A loop histidine, next to an aspartate and near helices bearing leucine and lysine side chains, marks the site considered here on an archaeal cytidylate kinase. The binder is a nanobody, and both chains are numbered sequentially rather than by an antibody scheme. All structures and changes in binding are computational predictions, not experimental observations.

Target sequence: MIICLSGLPGSNTANISKLLALQLGIKYLSKEALLRKIAKLNKKTLQETEQEVASEEFVEKLRKLLLSEAKNDHVIIDWPLACWAMSEAELRVFLYSAPKQRAEKIIKKEKIPLSDAKRKIDEEEQKLRQNMLKLLGVNIYDVKNFDLAINVDKVGMEGAASVIIRYLKNVKMR

Starting nanobody: QVQLQESGGGLVQPGGSLRLSCAASGTGANLDNAGWYRQAPGKERELVASILLGVVTYYAESVEGRFTISRDNVKNTLYLQMNSLKPEDTAMYYCRDFPSNSWGQGTQVTVSS

Folding the sequences together gives this model.
């Protein structure tokens, strides 16, 4: 079973994914862990592998790796590219957080003014969206790619995990 | 600390049935998130069936429609009902509790004429 969580930068996707993995007792796979595994399999550096992320060849390697990881395990992944790439995933979730809330996390972490944090988020999102559209011809954040969307600002981290668990209990697996 | 004990294995003819049981003991042993694995000689251990959240079931394609996983929440016991058994089902069968990553000792299932 594959569960994918996605969200824009600063949406707390990693912490929610880790909490859900802990509650279910299943494996959490981060973007970084997946990049390291692909780099090792291809005998490339992490930097070389990151430069290839938006290629069709890389997406196919990612799909094969995820199917292999899920062969004898259940996995949770918090990578937007992986959510888009894995239409076979049993659940794909978009975690929404408003730009102000995402900016506040960046302000706290990097200690920069609010206006700079907002601009940084807008620039990062625009670059990511343009790169995915240019290289893969898709919007990886398109709402049609997800089974469930959650406003994490309204429900918090534990609330988001509880909503996902409730959803899983009510859907047919397969 | 979770301890698991499988039982119910044995020798059976093709087309026969067996019911495996996995009894859990220790603090936090409820098997709400657990599964059955099998390992044939010279092969890798593979997931056969699992249950998540006490109700969501998953089956490997090779056993779908023949095997049924179930759980008794009063006894903290996980079951695997195996019907229409084939020689290819011959393996050591293991119970795993996912939160604790605990494994039982295994129970042998042999399907032979």

Every substitution is in the nanobody and is judged against the baseline, the best design up to that step.

## Step 1: F98I

F98I replaces an aromatic CDR3 residue whose contacts are unknown, because the starting design has no reliable binding pose. Computed binding goes down. The variant also lacks a pose, leaving no structural explanation.

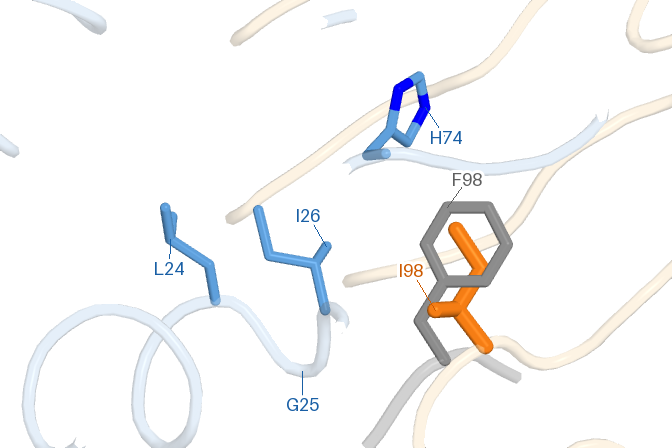
F98I near target Gly25 and His74, with the old side chain gray, the new one orange and target residues blue. Dashes in these pictures mark polar contacts in a single prediction; some don't hold up in repeat predictions, and the text doesn't count them.

## Step 2: Y58G

Y58G removes a CDR2 side chain with no assignable partners yet. Predicted affinity is lower. No dependable pose emerges, although glycine may sacrifice useful packing or loosen the backbone.

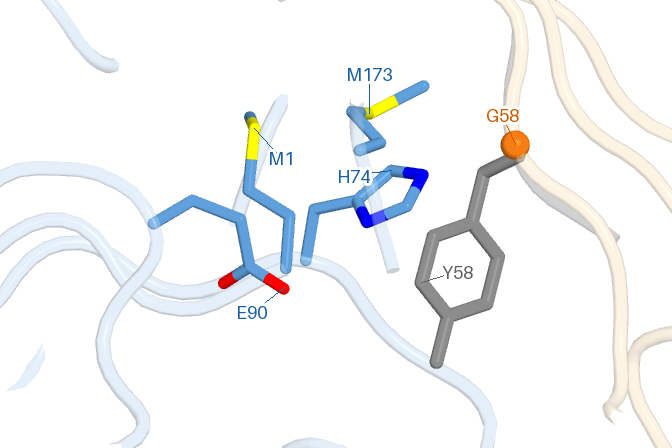
Y58G near target Met1 and His74.

## Step 3: R96Y and F98H

R96Y and F98H alter two CDR3 residues whose contacts remain undefined. The predicted effect is negative. The placement stays uncertain, and the two contributions cannot be separated.

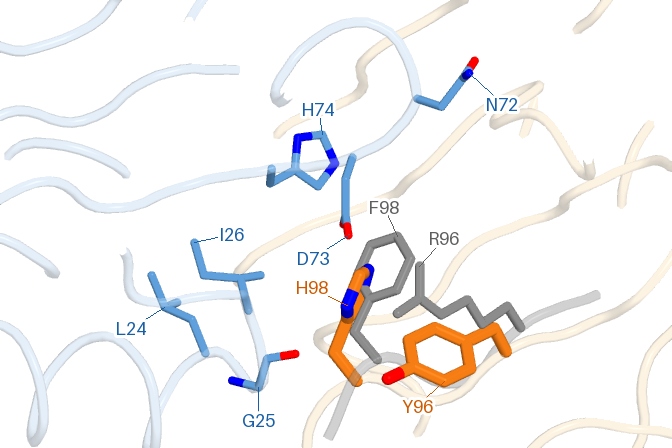
R96Y and F98H near target Gly25, Asp73 and His74.

## Step 4: V55S

V55S exchanges a CDR2 valine, also without known contacts, for a small polar residue. Computed binding goes up, and the variant becomes the baseline. A credible pose appears, with Ser55 just grazing target Lys169. Serine may suit an exposed loop position, but so slight a contact does not explain the gain.

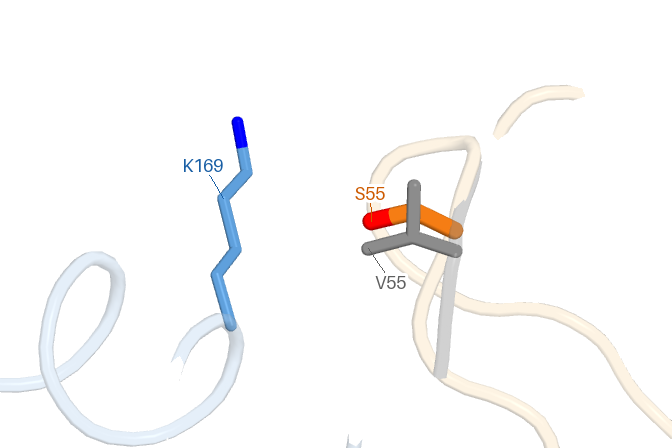
V55S beside target Lys169.

## Step 5: Y58H

Y58H shrinks the ring that rests against target Met1 and His74. Predicted affinity is essentially unchanged, and Tyr58 stays. His58 retains the His74 contact, while packing against Met1 is lost, as is that of binder Val56 against target Lys169. A smaller aromatic ring apparently suffices.

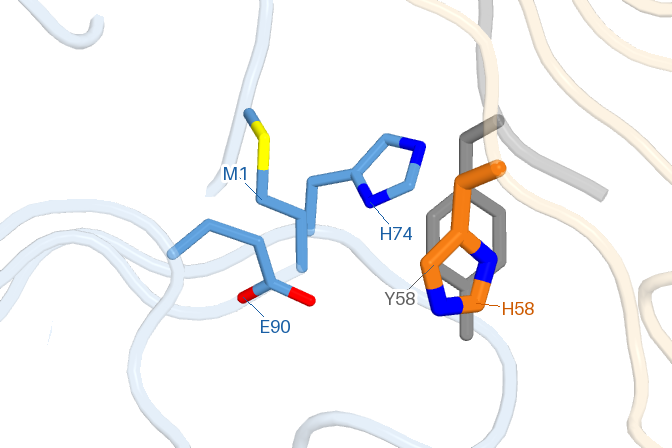
Y58H with target Met1 and His74.

## Step 6: N33M and L53F

N33M changes a CDR1 residue lying against target Leu24, and L53F enlarges a CDR2 residue touching target Leu24, Ile165 and Lys169. Computed binding holds level, so neither is kept. Both retain their partners, and Phe53 also reaches target Leu168. Framework hydrogen bonds rearrange, with binder Tyr37 bonding to target Asp73 and binder Glu44 to target Asn72, while binder Leu52 leaves target His74. Gains and losses may cancel.

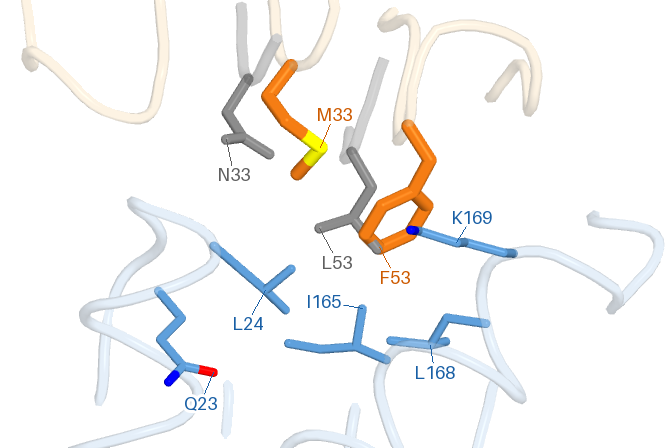
N33M and L53F with target Leu24, Ile165, Leu168 and Lys169.

## Step 7: F98H

F98H, now alone, replaces a ring that contacts target Gly25 and His74. The modelled interface improves, and His98 joins the baseline. It keeps only the Gly25 contact. Binder Tyr37 shifts its hydrogen bond from the target Asn72 backbone to Asp73, and binder Glu44 replaces Leu47 in bonding to Asn72. The smaller, polar ring may let the framework settle better, although similar shifts brought no benefit in step 6.

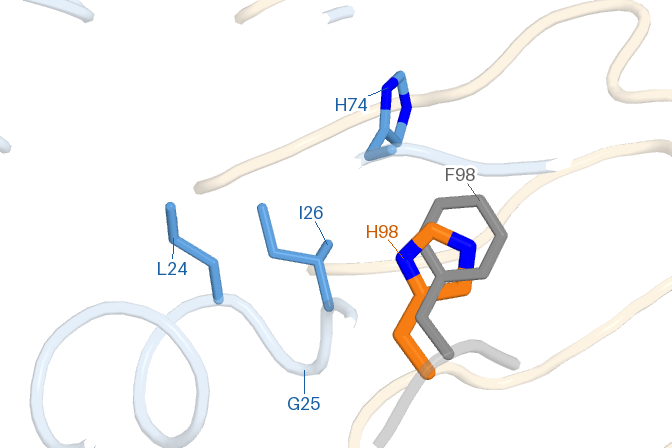
F98H with target Gly25 and His74.

## Step 8: L52I and H98F

L52I alters a CDR2 leucine touching target Met1 and His74, while H98F restores phenylalanine where histidine meets target Gly25. The pair is expected to reduce affinity. Ile52 loses Met1, Phe98 contacts His74 instead of Gly25, and the framework hydrogen bonds revert. Undoing step 7 plausibly contributes, but the effect of isoleucine is not isolated.

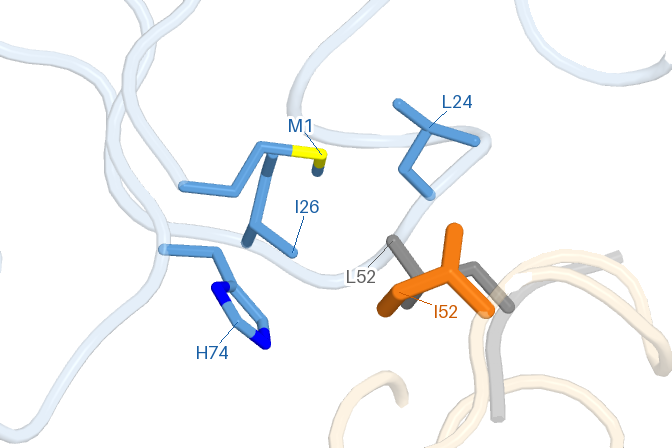
L52I with target Met1 and His74.

## Step 9: S50R and L52F

S50R and L52F enlarge two CDR2 residues around target His74: Ser50 hydrogen-bonds to it, and Leu52 lies against it and Met1. Computed binding goes down sharply. No reliable pose remains, suggesting that one or both side chains crowd the histidine.

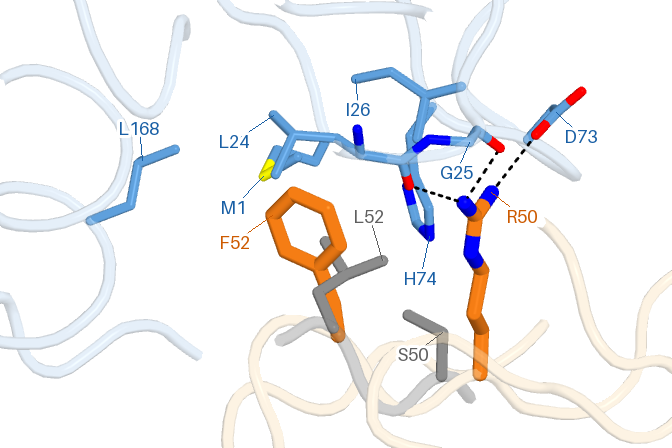
S50R and L52F with target Met1, Asp73 and His74.

## Step 10: Y58Q

Y58Q replaces the tyrosine that packs against target Met1 and His74 and, in this baseline, hydrogen-bonds to the Met1 backbone. Predicted affinity is much lower, and the pose is no longer defined. Since histidine was tolerated earlier, the missing feature is probably a flat aromatic face.

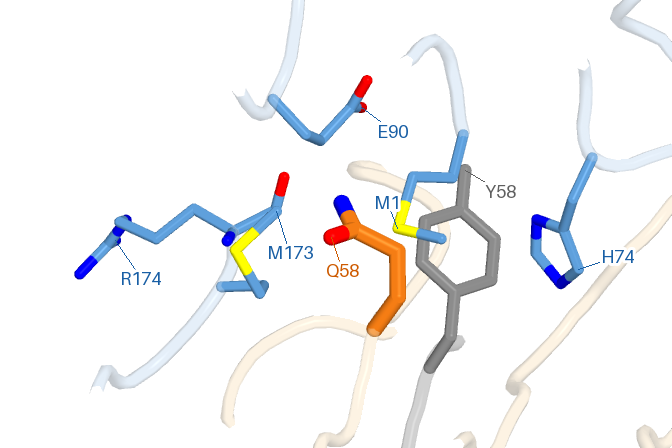
Y58Q with target Met1 and His74.

## Step 11: S50H

S50H puts a ring in place of the serine that touches and hydrogen-bonds to target His74. The modelled interface deteriorates severely, leaving no trustworthy pose. As with arginine in step 9, there seems to be too little room for a large side chain, even one capable of hydrogen bonding.

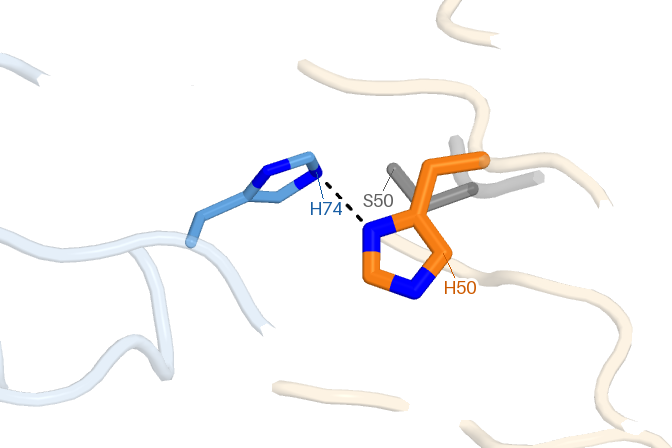
S50H beside target His74.

## Step 12: T57L and P99D

T57L changes a CDR2 residue that brushes target Met173, and P99D a CDR3 residue that brushes target Gly25. The predicted effect is positive, and both are carried forward. Leu57 still only skims Met173, and Asp99 lightly meets Gln23, Leu24 and Gly25. Binder Asn33 and His98 gain hydrogen bonds to the backbones of target Gln23 and Gly25, respectively. Removing proline may free CDR3 to adjust, though neither substitution can be credited alone.

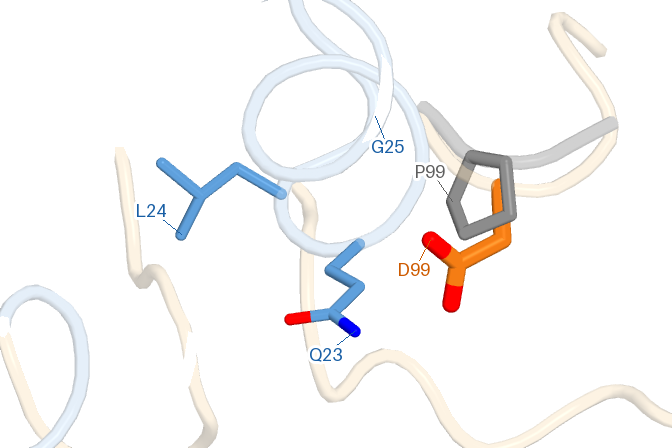
P99D with target Gln23, Leu24 and Gly25.

## Step 13: S55N

S55N lengthens the polar residue that grazes target Lys169. Computed binding shows no real change, and Ser55 remains. Asparagine makes the same marginal contact, consistent with a peripheral position that accepts either side chain.

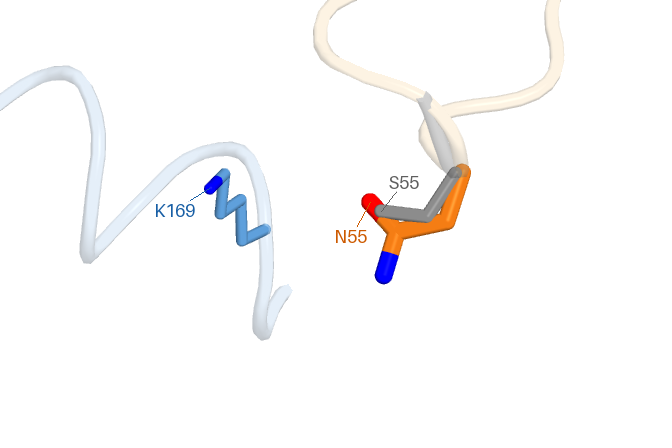
S55N beside target Lys169.

## Step 14: R96H

R96H replaces the CDR3 arginine that forms a salt bridge with target Asp73. Predicted affinity is lower. His96 finds no stable partner, and binder His98 loses its hydrogen bond to target Gly25. Histidine, shorter and mostly neutral, probably cannot supply the reach and charge that the aspartate favors.

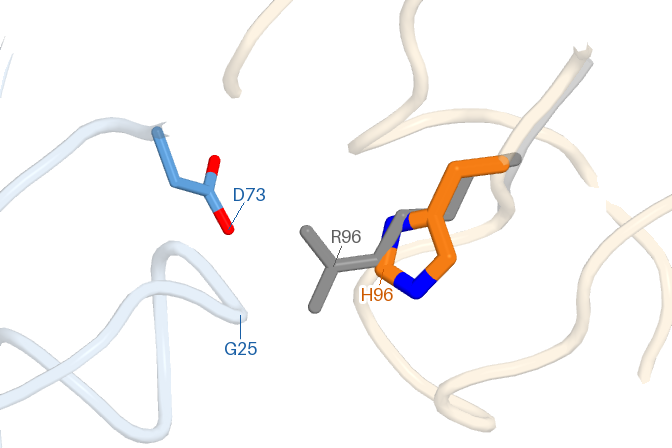
R96H with target Gly25 and Asp73.

## Step 15: Y58M

Y58M puts a flexible, nonpolar chain in place of the ring that contacts target His74 and Met1 and bonds to the latter's backbone. The substitution is expected to reduce affinity greatly. Met58 touches both residues, plus target Glu90 and Met173, but the hydrogen bond disappears and binder Leu47 leaves target Asp73. Wider contact apparently cannot replace a rigid ring.

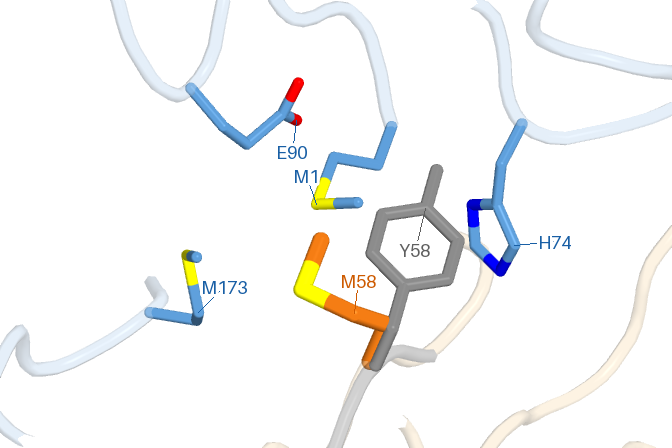
Y58M with target Met1, His74, Glu90 and Met173.

## Step 16: D99L

D99L replaces the aspartate lying loosely along target Gln23, Leu24 and Gly25. Computed binding goes up, and Leu99 enters the baseline. It packs against Leu24, while binder Asn33 loses both its Leu24 contact and its hydrogen bond to Gln23. A nonpolar side chain likely suits this leucine surface well enough to outweigh those losses.

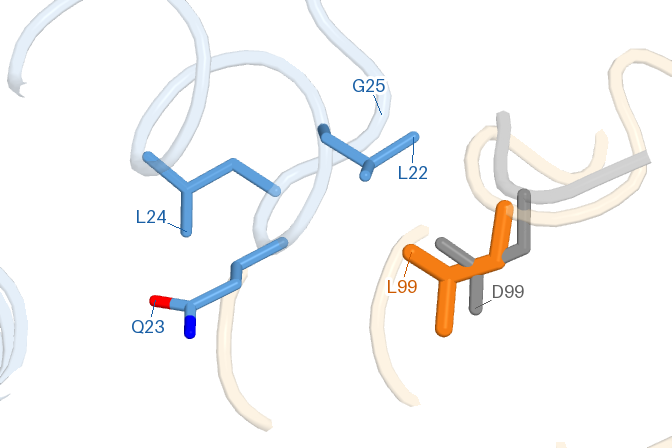
D99L with target Gln23, Leu24 and Gly25.

## Step 17: L53E and R96D

L53E introduces an acid where leucine contacts target Leu24, Ile165, Leu168 and Lys169, and R96D reverses the charge paired with target Asp73. The predicted effect is strongly negative, and no reliable pose survives. Charge on a largely hydrophobic patch and repulsion from Asp73 are both plausible causes, but their shares are unknown.

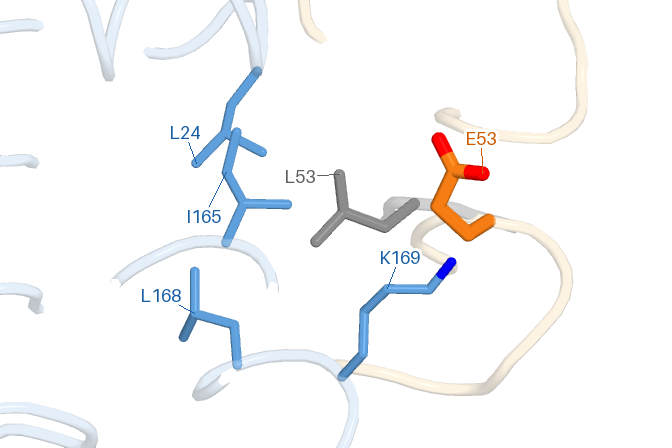
L53E laid onto the earlier design's pose, with target Leu24, Ile165, Leu168 and Lys169.

## Step 18: N101D

N101D adds a negative charge at a CDR3 position with no persistent target contact. Predicted affinity stays about the same, and Asn101 is retained. Aspartate likewise finds no partner, as expected outside the interface.

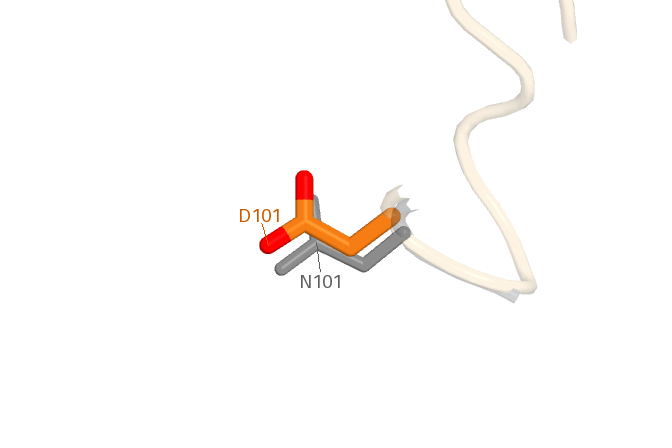
N101D, with no target residue close enough to be drawn.

## The final design and what the site favors

The best design is the baseline from step 16, carrying V55S, T57L, F98H and P99L relative to the start. Its predicted binding is far better than the starting nanobody's, with a moderately confident interface.

Final nanobody: QVQLQESGGGLVQPGGSLRLSCAASGTGANLDNAGWYRQAPGKERELVASILLGSVLYYAESVEGRFTISRDNVKNTLYLQMNSLKPEDTAMYYCRDHLSNSWGQGTQVTVSS

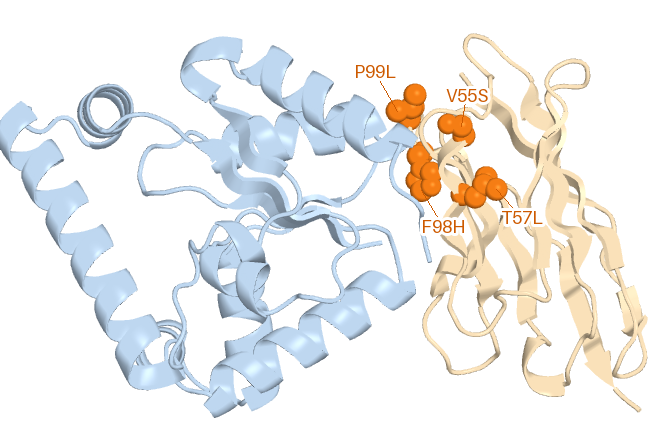
The final complex, with the target pale blue, the binder pale orange and side chains that differ from the start as orange spheres.

The predictions favor surrounding target His74 with a small hydrogen-bonding residue at binder position 50, leucine at 52 and an aromatic ring at 58, the last two also covering target Met1. Target Asp73 favors a long, positive side chain at 96. The framework contributes too, with Tyr37, Glu44 and Leu47 hydrogen-bonding to target Asp73, Asn72 and the Lys71 backbone, respectively.

On the helical side, the predictions favor nonpolar residues at binder positions 53 and 99 against target Leu24, with Leu53 extending to Ile165, Leu168 and Lys169, and Val56 meeting Lys169 and Met173. Histidine suits position 98, beside the target Gly25 backbone, and a small polar residue suits 55. The changes to avoid are bulk at 50, loss of the ring at 58, loss of the positive charge at 96 and, less certainly, an acid at 53.